# Designing a minibinder against a bacterial hemerythrin-like protein

Target: MNAISQLTQQHRLCDADFALTEEAVRQADWPKARAVFQAFQRAMLQHFSLEEDSLFPAFEAATGSNMGPTAVMRNEHSQMRALMQDMDQLLSAEHAADYLSCADTLLILMQQHNMKEENILYPMCSQLITGFDAMVSAGSAA

Starting binder: MRKKIRENFEKNEEELKEIFRIAQKIIEKHSDDDDASEISEKVIKLVDDIIDEVLSGNLDEEELKEKIEELKSLE

Folding the sequences together gives this model.
């Protein structure tokens, strides 16, 4: 599986865990909601780390700048981390309405972020980064 | 909300793909320029505005055309 497909699949797997968490919250199944949210958050943070530790630096080296599209992506990762922290606390407190409100915000941010990566950044990485497929495969296996 | 966002994306998929293609071309063209980061930020912000209008379903066809032309002007 090439790098774009692997990264895109990571987005879809995160989407699936996010949806499962929302379903558990709507059913008031708090043990399931907490367990699936932890899996979701772990998958999101692992995906962010692959990008921040390997993909973004390689892109920045290839373009000679760290102030381009990867700066926007890094800022959005910071925003999503903060939202997930809030949502974790709301799940622990079993505050369903507040959790679902934050989840709506995170959903919009995730979809906009993922569209930009899948349709702009990842194609550019494929063109500009020598060894892109190998880098993503190595980071995904970790 | 996820279902509504997906439906709005699918209705406008071809226009969104063209917008993304234009954005990629602009960023690549200017990647070696002194103002590459300023252009990239401006392009991404315009793309965000367009995505918001399309996915929210509040799309005015003339307004979208104006935003697409603004994006093209950065080429």
């Amino acid at each position: 599986m090439n790098a774009i497909s692997q990264l895109t699949q990571q987005h879809r797997l995160c989407d699936a865990d996010f949806a499962l968490t929302e379903e558990a919250v709507r059913q008031a199944d708090w043990p399931k909601a907490r367990a699936v949210f932890q899996a979701f958050q772990r998958a999101m943070l692992q995906h962010f780390s692959l990008e921040e530790d390997s993909l973004f630096p390689a892109f920045e080296a290839a373009t000679g700048s760290n102030m381009g599209p990867t700066a926007v992506m890094r800022n959005e990762h910071s925003q999503m981390r903060a939202l997930m922290q809030d949502m974790d606390q709301l799940l622990s407190a079993e505050h369903a309405a507040d959790y679902l409100s934050c989840a709506d915000t995170l959903l919009i941010l995730m979809q906009q972020h993922n569209m930009k990566e899948e349709n702009i950044l990842y194609p550019m990485c494929s063109q500009l980064i020598t060894g892109f497929d190998a880098m993503v495969s190595a980071g995904s296996a970790a | 909300m996820r279902k509504k966002i997906r439906e709005n994306f699918e209705k406008n998929e071809e226009e969104l793909k063209e917008i993304f293609r234009i954005a990629q071309k602009i960023i690549e063209k200017h990647s070696d320029d002194d103002d590459a980061s300023e252009i990239s930020e401006k392009v991404i912000k315009l793309v965000d505005d367009i995505i918001d209008e399309v996915l929210s379903g509040n799309l005015d066809e003339e307004e979208l055309k104006e935003k697409i032309e603004e994006l093209k002007s950065l080429e």

The site on this hemerythrin-like domain-containing protein is mostly helical. Helix 1 of the 75-residue binder lies along target Leu107, Met115, Ile120 and Met124. Helix 2 runs from the target's Met67 loop past Val72 to Lys116 and Gln112, and the binder's N-terminus reaches target Glu22 and Asp104.

All structures and binding outcomes here are computed predictions, not laboratory measurements. Each trial changes the baseline, the best binder so far, and is carried forward only if it ranks higher.

## Trial 1

Q: What does A23I/I27Q/E28T do in helix 1?

A: It ranks lower. In the baseline, binder Ala23 rests on target Ile120, while Ile27 and Glu28 cover target Met124. The variant cannot be placed reliably. Crowding at 23 or polarity at 27 may disturb this nonpolar patch.

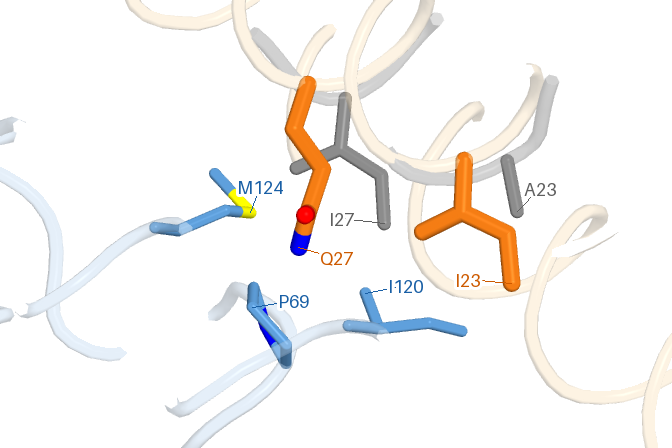
I27Q and A23I on the baseline pose near target Ile120 and Met124, with old side chains gray, new ones orange and target residues blue. These views use one predicted model apiece and draw its polar contacts as dashes; the text follows the consensus of the predictions, so the two can differ.

## Trial 2

Q: How does I5V/Q24E/I51R fare?

A: Predicted binding is reduced, and the pose is uncertain. The changes shorten binder Ile5, which touches target Leu107, and add charges at marginal Gln24 and at Ile51, which touches target Met115. Arginine may suit that methionine poorly, but its effect is not isolated.

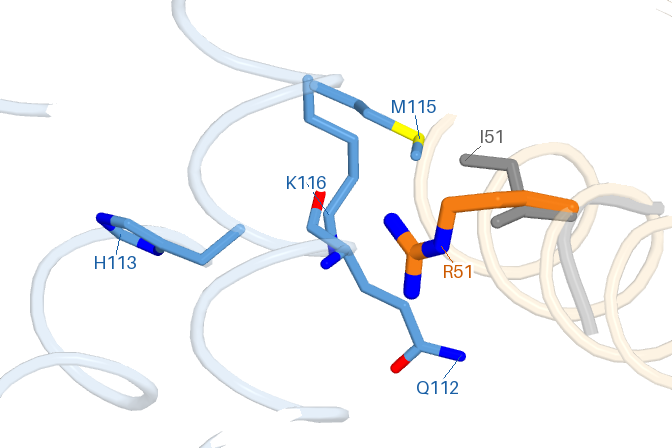
I51R on the baseline pose near target Gln112, Met115 and Lys116.

## Trial 3

Q: What happens with I5V/A23I/Q24T?

A: The variant is inferior by the score and has no dependable pose. All three new side chains are β-branched, which helices tend to disfavor, and isoleucine may crowd target Ile120. The cause remains open.

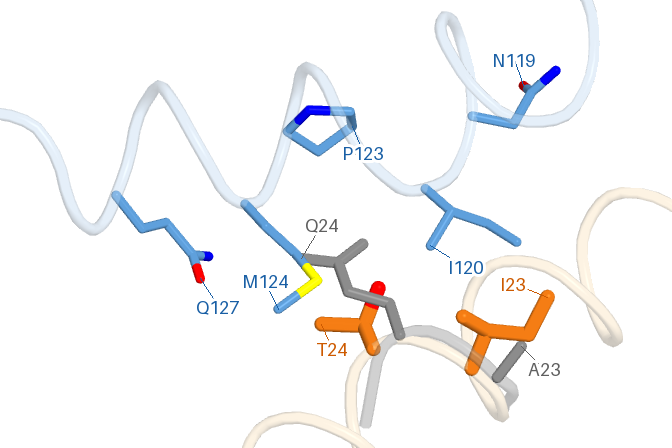
Q24T and A23I on the baseline pose near target Ile120, Pro123 and Met124.

## Trial 4

Q: What is the effect of R2K?

A: Predicted binding is essentially unchanged, so Arg2 stays. Like arginine, lysine forms a salt bridge with target Glu22 and lays its hydrocarbon stem against target Leu107.

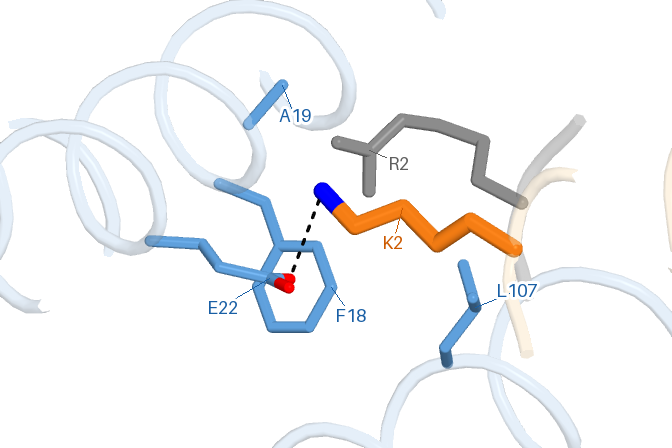
R2K near target Glu22 and Leu107.

## Trial 5

Q: What does A23D do on its own?

A: The binder is predicted to bind more weakly, with no clear placement. Alanine's methyl group sits against target Ile120, where a carboxylate would probably lose water without gaining a partner. A small nonpolar residue seems to fit this spot.

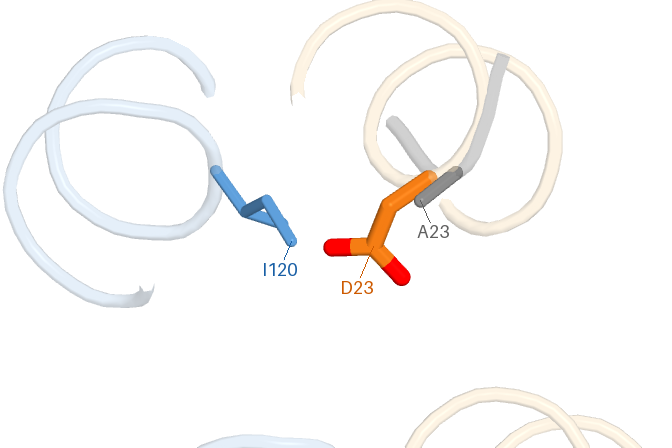
A23D on the baseline pose near target Ile120.

## Trial 6

Q: How does S37G/D48E in helix 2 compare?

A: It ranks lower, and its position is unresolved. Binder Ser37 touches target Met67, while Asp48 pairs with target Lys116 close to the like-charged Glu76. Glycine may loosen the helix, or the longer acid may approach Glu76 too closely.

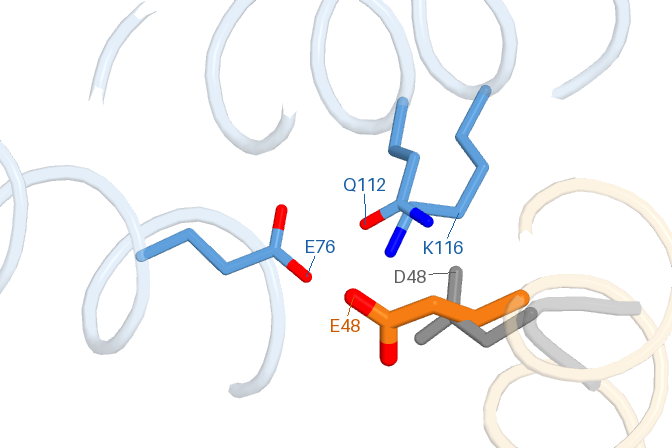
D48E on the baseline pose near target Glu76 and Lys116.

## Trial 7

Q: What comes of R2K/E28D/D52S?

A: Predicted binding is weaker, without a trustworthy pose. R2K alone is neutral, so suspicion falls on the shorter side chains. They could lose binder Glu28's contact with target Met124 and Asp52's hydrogen bond to target Gln112.

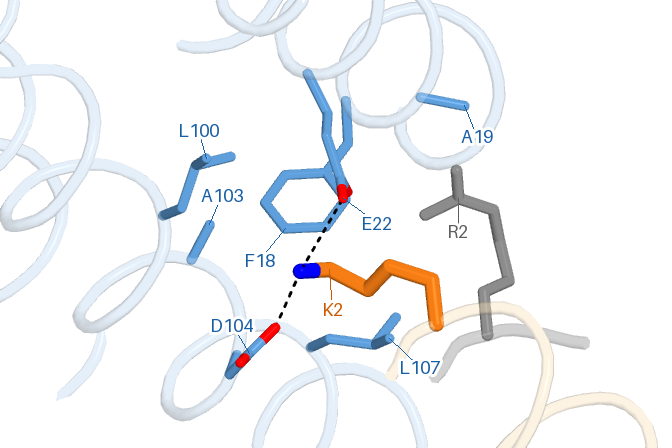
R2K near target Glu22, Asp104 and Leu107.

## Trial 8

Q: Where does M1D/I5M/D48K place?

A: It ranks below the baseline and docks uncertainly. Binder Met1 touches target Asp104, Ile5 touches Leu107, and Asp48 pairs with Lys116. Both M1D and D48K could bring like charges together, so little can be inferred about I5M.

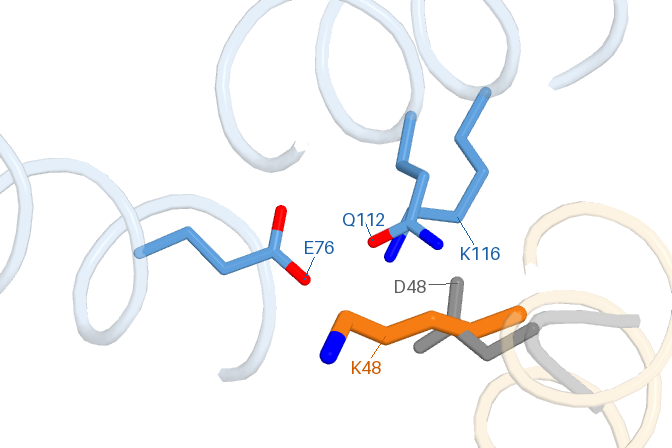
D48K on the baseline pose near target Glu76 and Lys116.

## Trial 9

Q: How does D48N/I51W perform?

A: Predicted binding is reduced. Asparagine cannot keep the salt bridge to target Lys116, and tryptophan is much bulkier than the isoleucine beside target Met115. With the pose in doubt, either could be responsible.

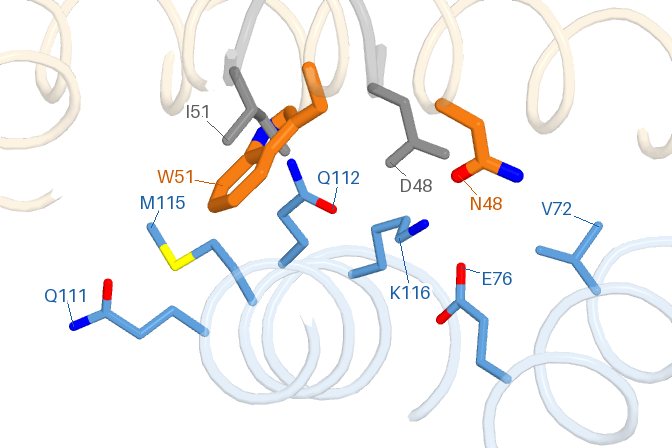
D48N and I51W near target Met115 and Lys116.

## Trial 10

Q: What follows from I27P/E28M?

A: The pair is inferior by the score, with no settled pose. Both original residues contact target Met124. Proline lacks the backbone NH a helix needs and may distort helix 1, obscuring any effect of the methionine.

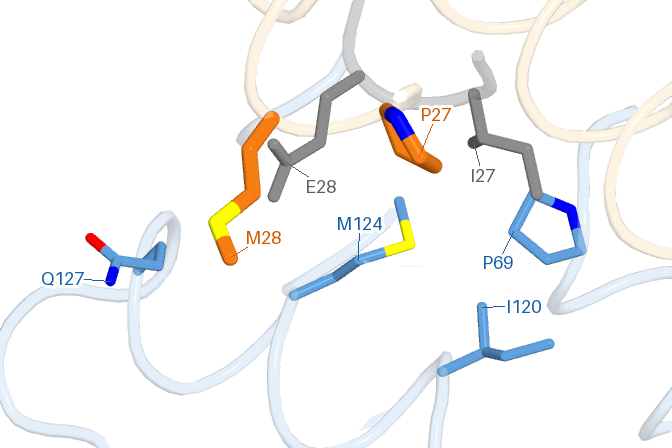
E28M and I27P near target Met124 and Gln127.

## Trial 11

Q: What does A23L/L55T do?

A: Predicted binding is weaker, and the placement is unreliable. Leucine adds bulk opposite target Ile120, while threonine offers target Met115 less nonpolar surface than binder Leu55. Crowding would fit the isoleucine variants at 23, though none tests it alone.

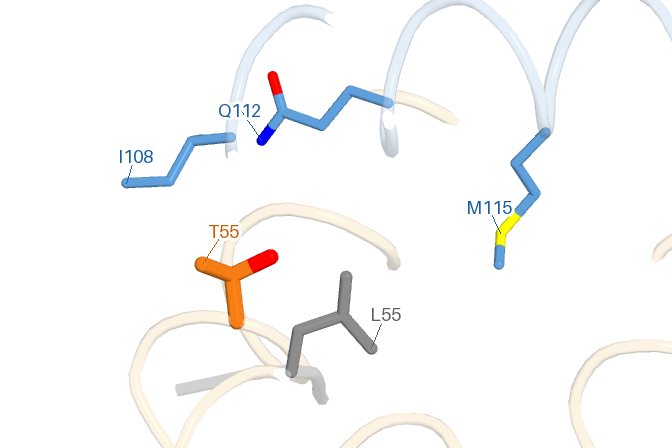
L55T near target Ile108, Gln112 and Met115.

## Trial 12

Q: How does F9Y/L59I compare?

A: It ranks far higher and becomes the baseline. Binder Tyr9 lies against target Met115 just as phenylalanine does, and loop residue 59 makes no consistent target contact before or after. The contacts do not explain this large gain, and neither change can be credited alone.

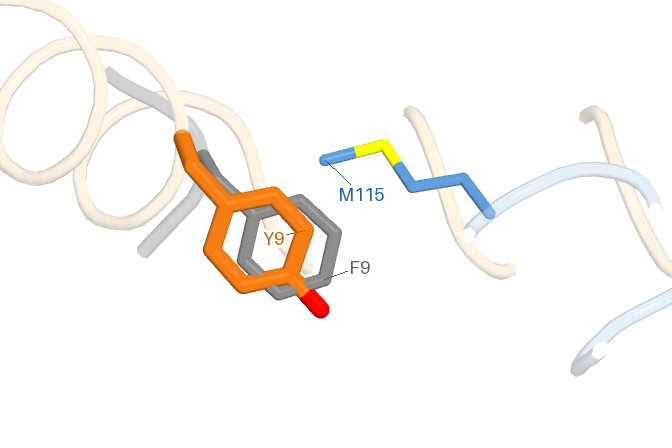
F9Y near target Met115.

## Trial 13

Q: What happens with F20N/D48H?

A: Predicted binding is much weaker, and no reliable pose emerges. Binder Phe20 spans target Met115, Asn119 and Ile120, which small, polar asparagine is unlikely to cover. Histidine also replaces Asp48, which here pairs with target Lys116 and makes a backbone hydrogen bond with Gln112.

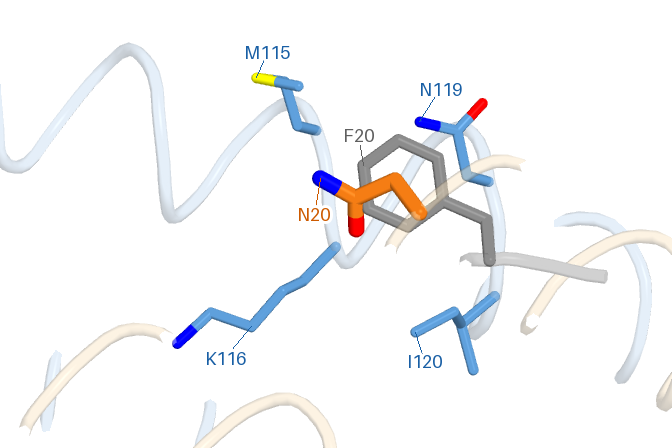
F20N near target Met115, Asn119 and Ile120.

## Trial 14

Q: What is the effect of I5M alone?

A: Predicted binding is improved, and the change is kept. Methionine retains the contact with target Leu107 and also reaches Ile108, probably because it is longer and more flexible. Nearby, binder Met1 trades target Asp104, Leu107 and Ile108 for Gln111. Binder Arg2 gains a salt bridge to target Asp104, though it also nears the positive Arg26.

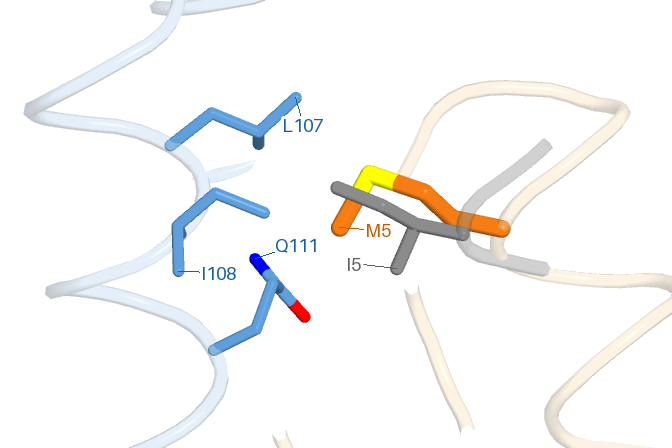
I5M near target Leu107, Ile108 and Gln111.

## Trial 15

Q: How does M1Y/R2K/Q24W fare?

A: It ranks far lower. Binder Tyr1 contacts target Leu107 instead of Gln111, and Lys2 lacks arginine's salt bridges to Glu22 and Asp104. Trp24 still meets target Met124, but binder Glu28 loses that contact and Ile44 leaves target Pro69. Lost charge pairs and bulky rings may both contribute.

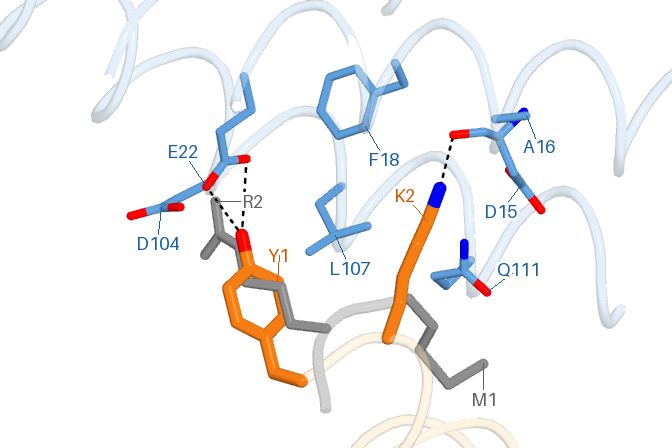
R2K and M1Y near target Glu22, Asp104, Leu107 and Gln111.

## Trial 16

Q: What comes of Q24F/E28M/S37D?

A: The variant is predicted to bind more tightly, and all three changes enter the baseline. Beyond target Met124, binder Phe24 now reaches Pro123, and Met28 reaches Gln127 and Leu128. Binder Asp37 stays on target Met67 and adds a hydrogen bond to Ser65.

Wider nonpolar coverage and the new bond plausibly share the gain. Meanwhile, binder Ser40 shifts from target Gly68 to Pro69, Phe20 leaves Ile120, and Met1 leaves Gln111.

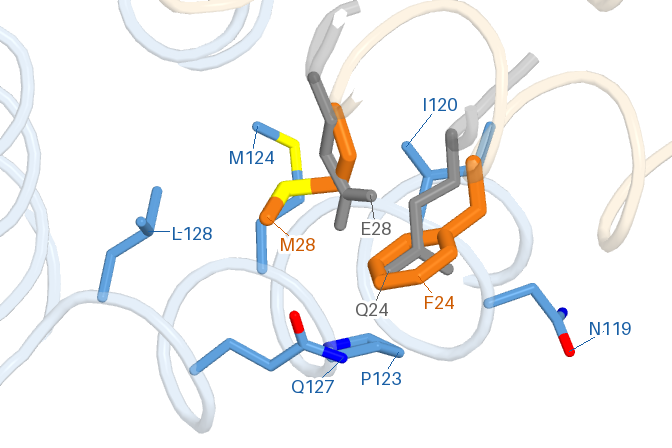
Q24F and E28M near target Pro123, Met124, Gln127 and Leu128.

## Trial 17

Q: What does S40A do?

A: It ranks about level, so Ser40 stays. Either side chain rests on target Pro69, suggesting that the hydroxyl matters little. Binder Asp37 picks up target Gly68, while Ile44 loses Val72.

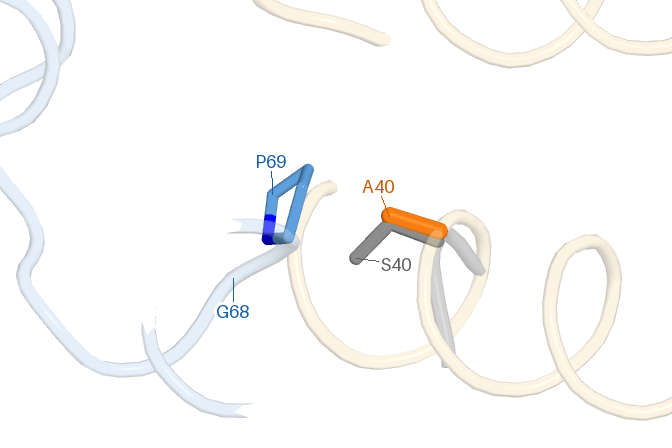
S40A near target Gly68 and Pro69.

## Trial 18

Q: How does R2M compare?

A: Predicted binding is reduced. Methionine keeps target Leu107 and adds Phe18, but gives up the salt bridges to Glu22 and Asp104. In this setting the added packing, including binder Met1 on target Leu107 and Met5 on Gln111, apparently falls short of replacing them.

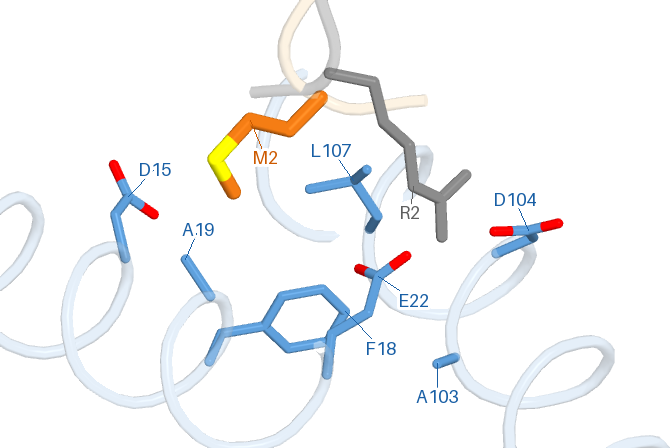
R2M near target Phe18, Glu22, Asp104 and Leu107.

## Trial 19

Q: What happens with R2Y/I27M/M28N?

A: Predicted binding is about the same, and the baseline stands. Binder Tyr2 keeps target Leu107 without the salt bridges. Met27 extends from target Met124 to Pro69 and Ile120, while Asn28 trades packing for a hydrogen bond to Gln127. Binder Met1 and Met5 gain contacts, and Ser40 loses target Pro69. Gains may offset losses, so a charge at position 2 does not appear indispensable.

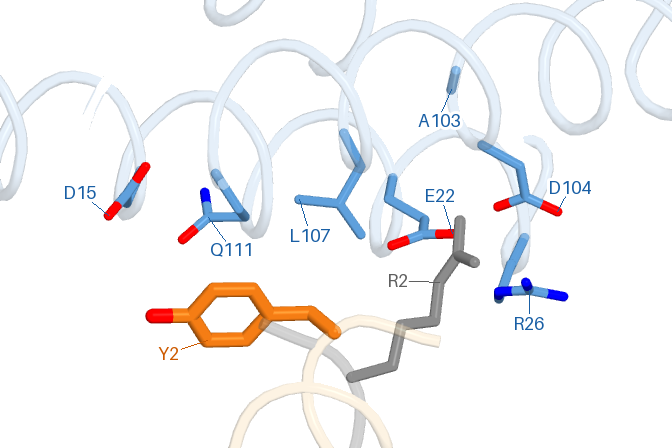
R2Y near target Glu22, Asp104 and Leu107.

## The resulting design

The best design comes from trial 16 and carries I5M/F9Y/Q24F/E28M/S37D/L59I. It ranks far higher than the start, and its interface is predicted with confidence.

Final binder: MRKKMRENYEKNEEELKEIFRIAFKIIMKHSDDDDADEISEKVIKLVDDIIDEVLSGNIDEEELKEKIEELKSLE

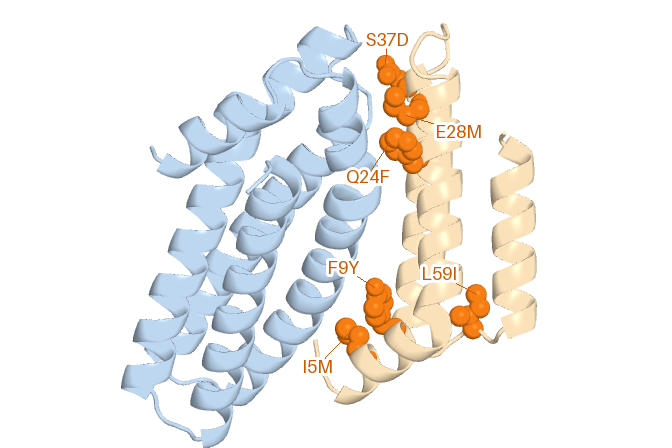
The final complex, with the target pale blue, the binder pale orange and side chains that differ from the start as orange spheres.

## What this target wants

The predictions favor nonpolar coverage along the target from Leu107 to Leu128. Methionine at binder position 5 suits target Leu107 and Ile108. Binder Tyr9, Phe20, Ile51 and Leu55 surround target Met115, and small Ala23 fits against Ile120. Binder Phe24, Ile27 and Met28 cover the patch around target Met124, while Ser40 and Ile44 meet Pro69. The large gain from F9Y/L59I argues for keeping that pair together.

Polar side chains are favored where they have partners: binder Arg2 with target Glu22 and Asp104, Asp37 with Ser65, and Asp48 with Lys116. Position 40 accepts serine or alanine, and position 2 tolerates lysine or tyrosine in some settings.

The clearest changes to avoid are aspartate at 23 and methionine at 2, each tested alone. Combined changes also caution against bulk at 23, proline in helix 1, replacing Asp48, and polar or oversized residues facing target Met115.